# Fitting a nanobody to the helices of a carrier domain

The target, a carrier domain-containing protein, presents a helical surface where hydrophobic side chains lie among acidic, basic and neutral polar ones. A binder must cover the greasy parts without stranding polar groups that lose their water. The structures and binding effects described here are all computed, and none is measured.

Target: MTSKSARFEEILTIIQNIIADMTGNEIEDVDPQYNLEDDLGITEIDFKRILKTINSYFNIELNHKEISEEIETVTELTILVQDESELG

Starting nanobody: QVQLQESGGGLVQAGGSLRLSCAASGTTISGSWNGWYRQAPGKEREFVATIFINGNIVYADSVKGRFTISRDNAKNTVYLQMNSLKPEDTAVYYCAVFEVSEDVRLYWGQGTQVTVSS

Numbering runs sequentially along each chain, not by an antibody scheme. Initially, binder W33 in CDR1 covers target I18, D21, M22 and T53. CDR2 and framework residue F47 face target I14, N17, D21 and Y57, while CDR3 reaches target R49, T53, S56 and Y57. All changes are to the binder.

## Trial 1: I53R

The I53R variant is built from the starting design and is the stronger predicted binder. In CDR2, isoleucine reaches target D21 through a backbone hydrogen bond, whereas arginine forms a salt bridge with it. Pairing the charges seems to outweigh the hydrogen bonds that binder N54 loses to target N17 and D21. R53 is carried forward.

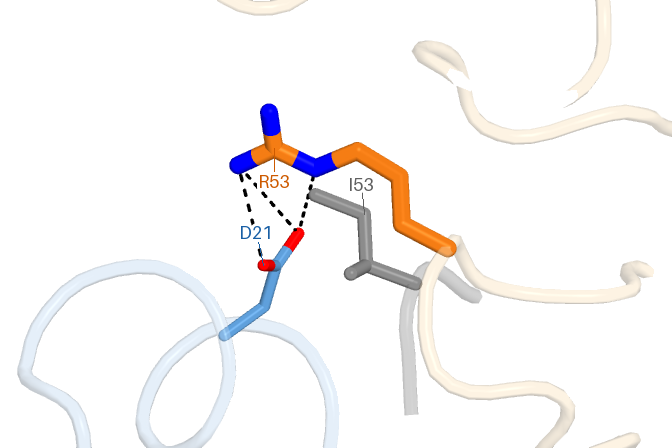
I53R beside target D21, with the old side chain gray, the new one orange and target residues blue. Dashes in these pictures mark polar contacts in a single prediction; the text follows the consensus of the predictions, so the two can differ.

## Trial 2: F52I

Taken on its own, F52I is predicted to disfavor binding strongly. The CDR2 phenylalanine rests against target N17, and with isoleucine the complex cannot be placed reliably. A flat ring may offer a surface that a smaller, branched side chain cannot. F52 stays.

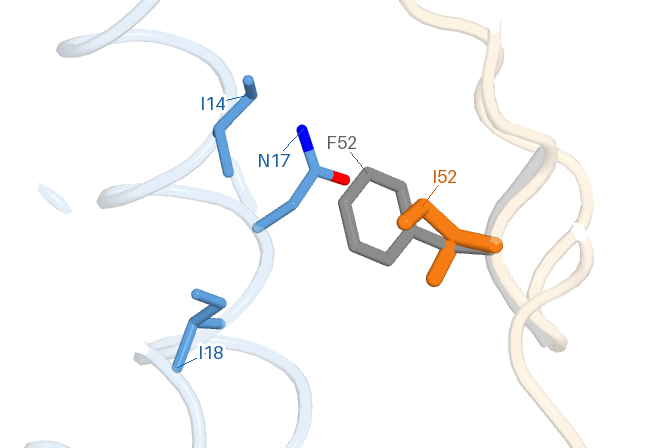
F52I with target I14, N17 and I18.

## Trial 3: R53S/E102D

Following R53S/E102D, predicted binding is reduced. Serine trades the salt bridge to target D21 for a hydrogen bond, while CDR3 position 102 only grazes target R49 with either acid. The missing charge is the likelier cause, though the pair is not separated. Neither change is kept.

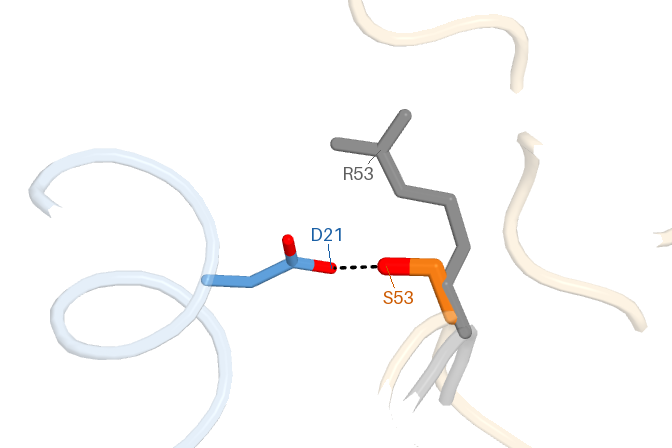
R53S beside target D21.

## Trial 4: R53L/V58A/F98Y/L106F

Built from the best design so far, R53L/V58A/F98Y/L106F is the weaker predicted binder. Leucine touches target D21 but cannot pair with its charge, and A58 in CDR2 nearly loses the contact valine has with target T13 and I14. In CDR3, Y98 leaves target Y57 to hydrogen-bond with T53, and position 106 still only skims target S56. The loss cannot be assigned to one change, and all are dropped.

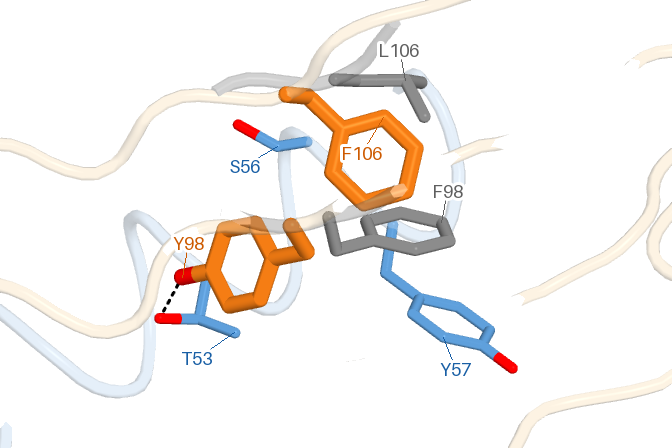
F98Y and L106F with target T53, S56 and Y57.

## Trial 5: W33I/E102D

Taken together, W33I/E102D appears to favor binding in the model. Tryptophan spans target I18, D21, M22 and T53 and hydrogen-bonds to D21, while isoleucine touches only D21. Position 102 remains marginal to target R49. Elsewhere, binder Y37 reaches target Y57, and binder F52 and R53 gain contact with D21. Removing bulk may let these neighbors settle closer, although W33I is not isolated. Both changes are carried forward.

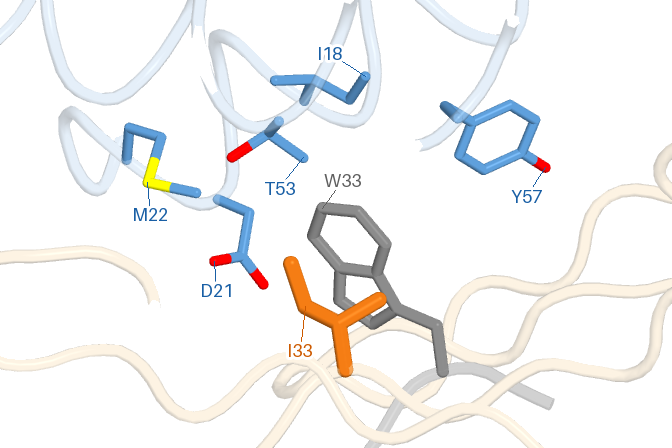
W33I with target I18, D21, M22, T53 and Y57.

## Trial 6: F52W/F98L/S101T/V104Y

Following F52W/F98L/S101T/V104Y, predicted binding falls sharply. Beforehand, binder F52 lies against target N17, I18 and D21, F98 against T53, S56 and Y57, and V104 against R49, which S101 just brushes. The variant has no dependable placement. Larger rings at 52 and 104 may crowd the interface, but this is conjecture. The set is discarded.

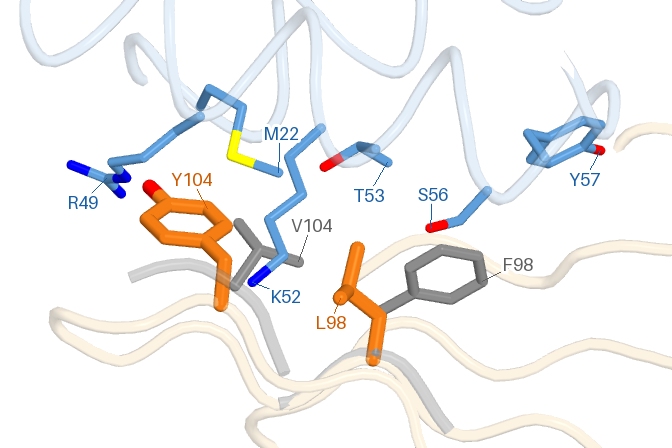
V104Y and F98L, laid onto the earlier design's pose, with target M22, R49, K52, T53, S56 and Y57.

## Trial 7: V104I

The V104I variant is expected to bind more weakly than the best design so far. Isoleucine keeps valine's contact with target R49 and its backbone hydrogen bond to K52, and adds contact with M22 and K52. However, binder Y37 and F98 lose interactions with target Y57, and F47 leaves target E10. In this background, the local gain seems to cost fit elsewhere. V104 stays.

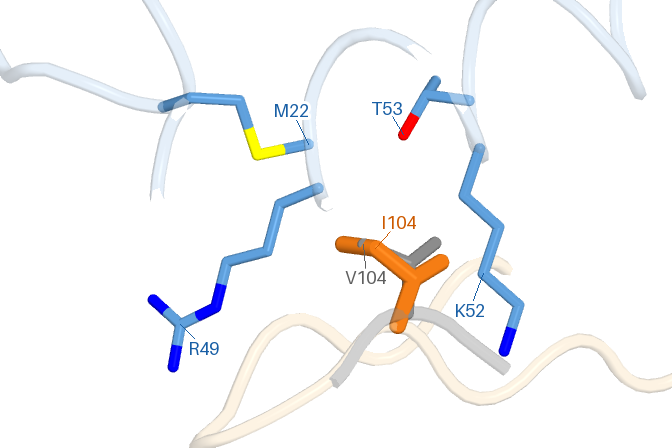
V104I with target M22, R49, K52 and T53.

## Trial 8: E99D/V100L/V104I/L106Q

As a set, E99D/V100L/V104I/L106Q is predicted to disfavor binding. Position 99 stays clear of the target, and position 100 exchanges contact with target M22 for a backbone hydrogen bond to R49. I104 lies along target R49, K52 and T53, and Q106 adds a hydrogen bond to the backbone of S56. Among the losses is a salt bridge from binder D103 to target K52, which may offset these gains. None is kept.

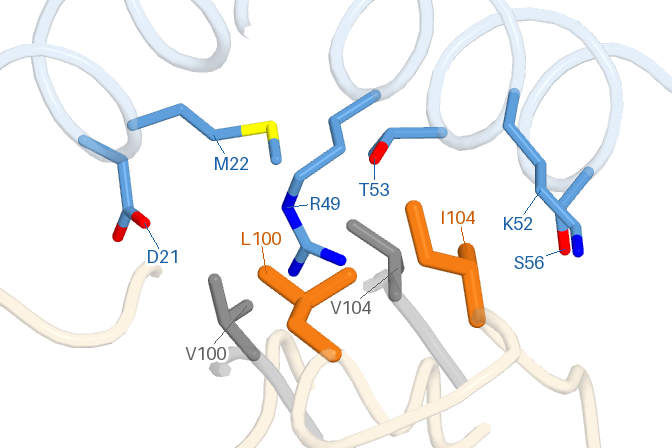
V104I and V100L with target D21, M22, R49, K52, T53 and S56.

## Trial 9: I33T

Following I33T, predicted binding is greatly reduced. Isoleucine sits against target D21, but threonine leaves the binding arrangement uncertain. Both branch at the beta carbon, so branching alone seems insufficient, and the larger nonpolar surface probably matters. I33 stays.

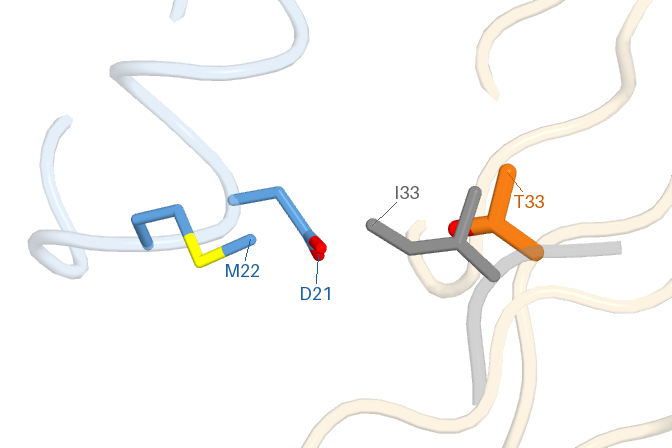
I33T with target D21 and M22.

## Trial 10: F98L/V100L

Made from the best design so far, F98L/V100L is the weaker binder in the model. L98 retains target T53 but gives up the ring's contact with S56 and Y57. L100 again leaves target M22 and bonds to R49 through its backbone. Reduced coverage of Y57 is a plausible cost, and the pair is dropped.

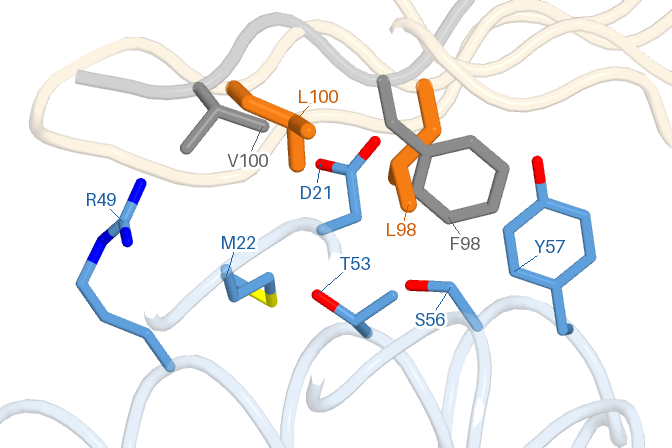
F98L and V100L with target D21, M22, R49, T53, S56 and Y57.

## Trial 11: I33L

On its own, I33L is predicted to disfavor binding. Leucine keeps target D21 and also reaches M22, but binder F47 loses target E10 and V58 loses target T13. Since the side chains are isomers, shape is the likely issue. I33 is retained.

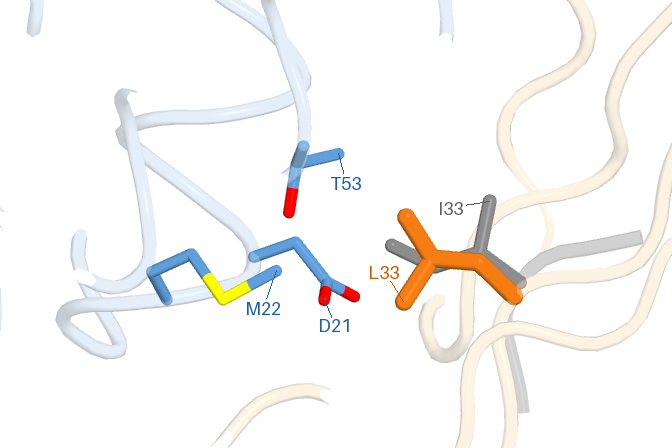
I33L with target D21, M22 and T53.

## Trial 12: F98L/D102A/V104I/L106Q

Following F98L/D102A/V104I/L106Q, predicted binding is enhanced. This time L98 holds target S56 and Y57 and releases T53, while I104 moves from R49 to lie against K52 and T53. Where D102 hardly meets target R49, A102 forms a backbone hydrogen bond to it, as binder V100 now does too. Q106 has less contact with target S56 than leucine, and binder Y37 loses target Y57.

F98L, V104I and L106Q all appear in earlier variants with weaker predictions, so the benefit may depend on how CDR3 fits as a whole. All four changes are carried forward.

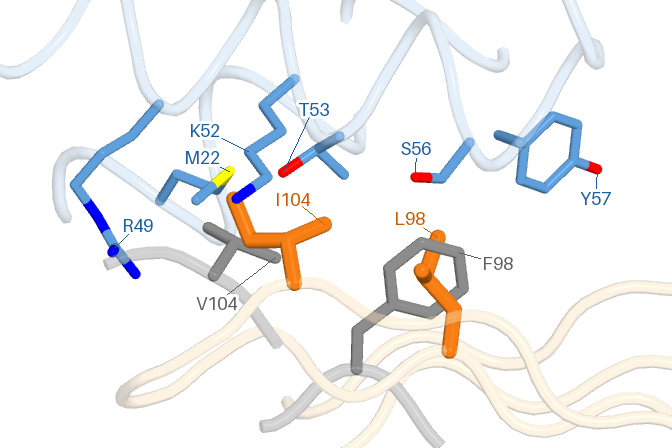
V104I and F98L with target M22, R49, K52, T53, S56 and Y57.

## Trial 13: V100L

The V100L variant is predicted to bind about as well as the best design so far. Either residue bonds to target R49 through its backbone, which may explain the tolerance, although binder A102 loses its own bond to R49. V100 stays.

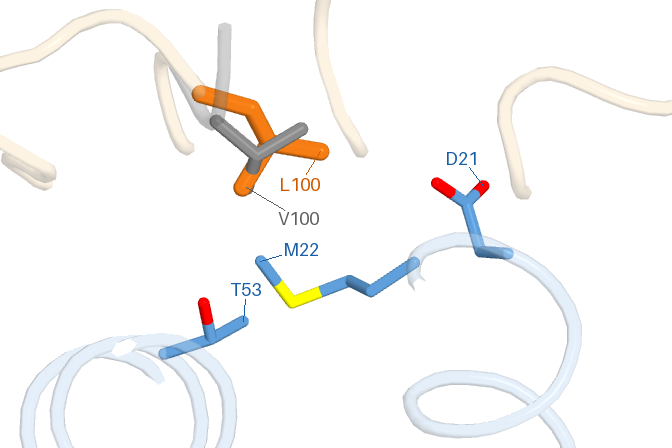
V100L with target D21, M22 and T53.

## Trial 14: T50A/F52Y

Taken together, T50A/F52Y is predicted to disfavor binding strongly. In CDR2, alanine still touches target Y57 but lacks threonine's hydroxyl for hydrogen bonding. Y52 bonds to Y57 instead, keeping target N17 and I18 while trading I14 for D21. Binder L98 also loses Y57. The replacement bond apparently does not make up for the rearrangement, and neither change is kept.

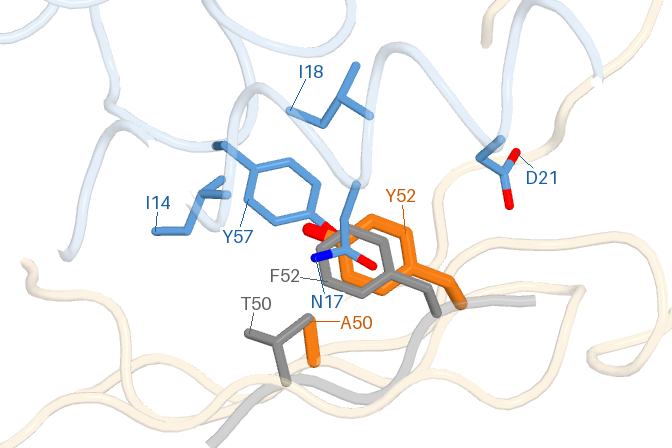
F52Y and T50A with target I14, N17, I18, D21 and Y57.

## Trial 15: I33M/S101T

Following I33M/S101T, modelled binding drops steeply. Methionine extends beyond target D21 to T53, and T101 preserves serine's backbone bond to R49. Binder L98 loses target Y57, V100 loses R49, and binder D61 comes close to target E10, gaining a backbone bond but bringing like charges together. These shifts could explain the loss without showing which change causes it. Both are dropped.

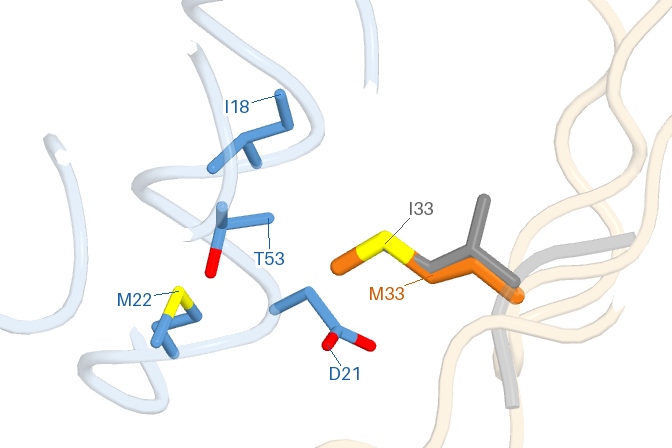
I33M with target I18, D21, M22 and T53.

## Trial 16: R53W/V58I

Built from the best design so far, R53W/V58I is much the weaker predicted binder. Tryptophan keeps contact and a backbone bond with target D21 but forfeits the salt bridge, and renewed bonds from binder N54 do not appear to compensate. I58 covers target T13 and I14 as valine does. Suspicion falls on the lost charge, and the pair is set aside.

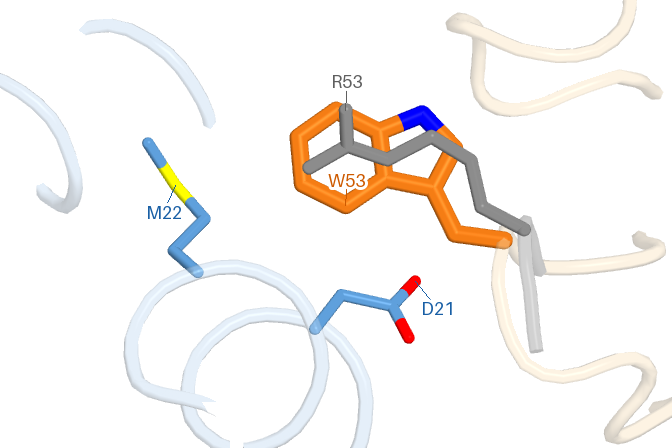
R53W with target D21 and M22.

## Trial 17: E99D

Taken on its own, E99D appears binding-neutral in the model. Neither acid makes lasting contact with the target, so shortening this CDR3 side chain probably disturbs little. E99 stays.

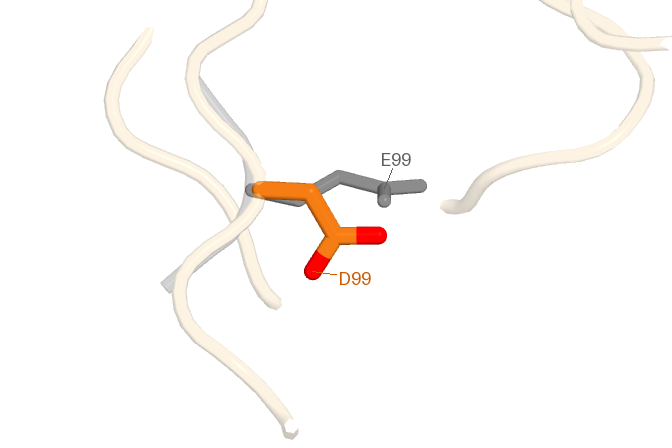
E99D, with no target residue near enough to draw.

## Trial 18: S32N

Following S32N, predicted binding is reduced. Neither residue engages the target consistently from this CDR1 position. Binder A102 loses its bond to target R49, but that also happens in the neutral trial 13, so the contacts leave the result unexplained. S32 stays.

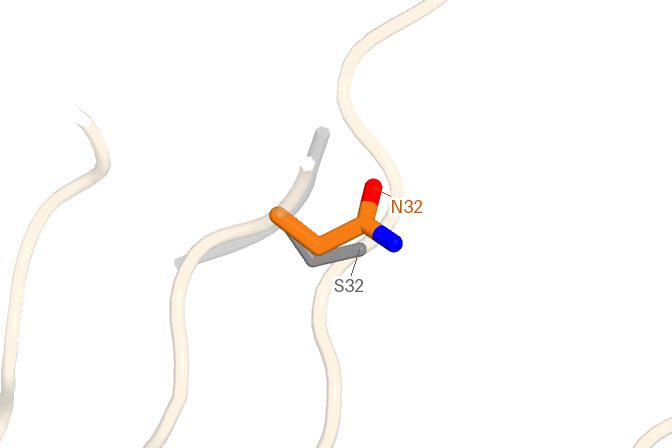
S32N, with no target residue near enough to draw.

## Trial 19: V100L/A102D

The V100L/A102D variant is predicted to be about level with the best design so far. L100 keeps the backbone bond to target R49, while D102 gives up alanine's and makes only glancing contact. As V100L alone is also neutral, D102A by itself is unlikely to explain trial 12. Neither change is kept.

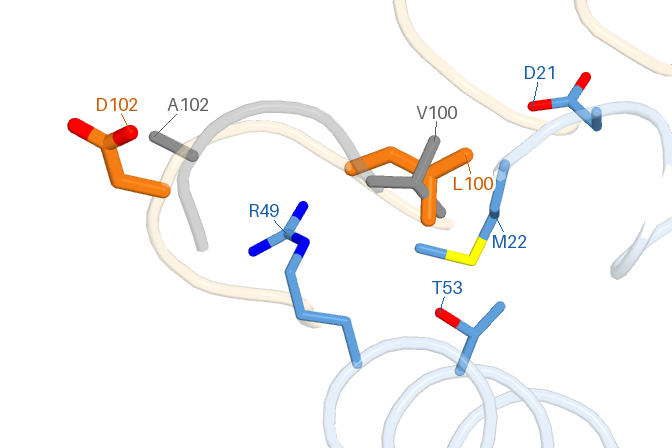
V100L and A102D with target D21, M22, R49 and T53.

## The best design overall

The design from trial 12 carries W33I/I53R/F98L/E102A/V104I/L106Q relative to the start. It is predicted to bind far better than the starting nanobody, with a confidently modelled interface.

Final nanobody: QVQLQESGGGLVQAGGSLRLSCAASGTTISGSINGWYRQAPGKEREFVATIFRNGNIVYADSVKGRFTISRDNAKNTVYLQMNSLKPEDTAVYYCAVLEVSADIRQYWGQGTQVTVSS

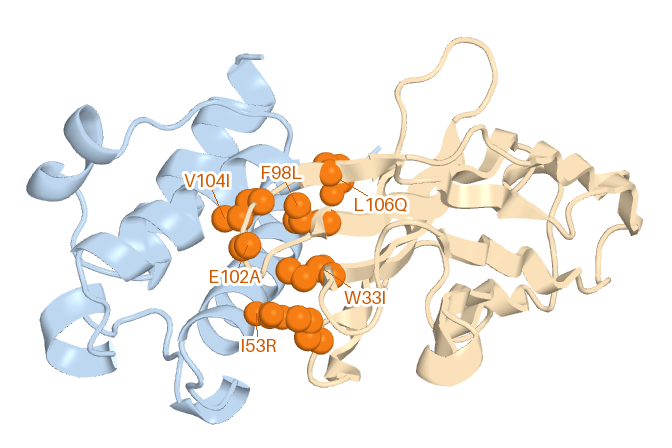
The final complex, with the target pale blue, the binder pale orange and side chains that differ from the start as orange spheres.

## What this target wants

The predictions favor a positive charge at binder position 53, where arginine pairs with target D21, and isoleucine beside that same aspartate at 33. They favor phenylalanine at 52, over target I14, N17 and I18. The retained T50 and N56 supply hydrogen bonds to target Y57 and N17 respectively, while F47 and V58 cover the surface around target I14.

In CDR3, the favored combination places aliphatic L98 against target S56 and Y57, and I104 against K52 and T53. Target R49 is held by the backbone of binder residues 100 to 102, with no predicted gain from an acid at 102.

The predictions argue against removing the charge at 53, replacing the ring at 52, or treating similar side chains as interchangeable at 33. They also caution against judging a change by its own new contacts, which here often come with losses elsewhere in the interface.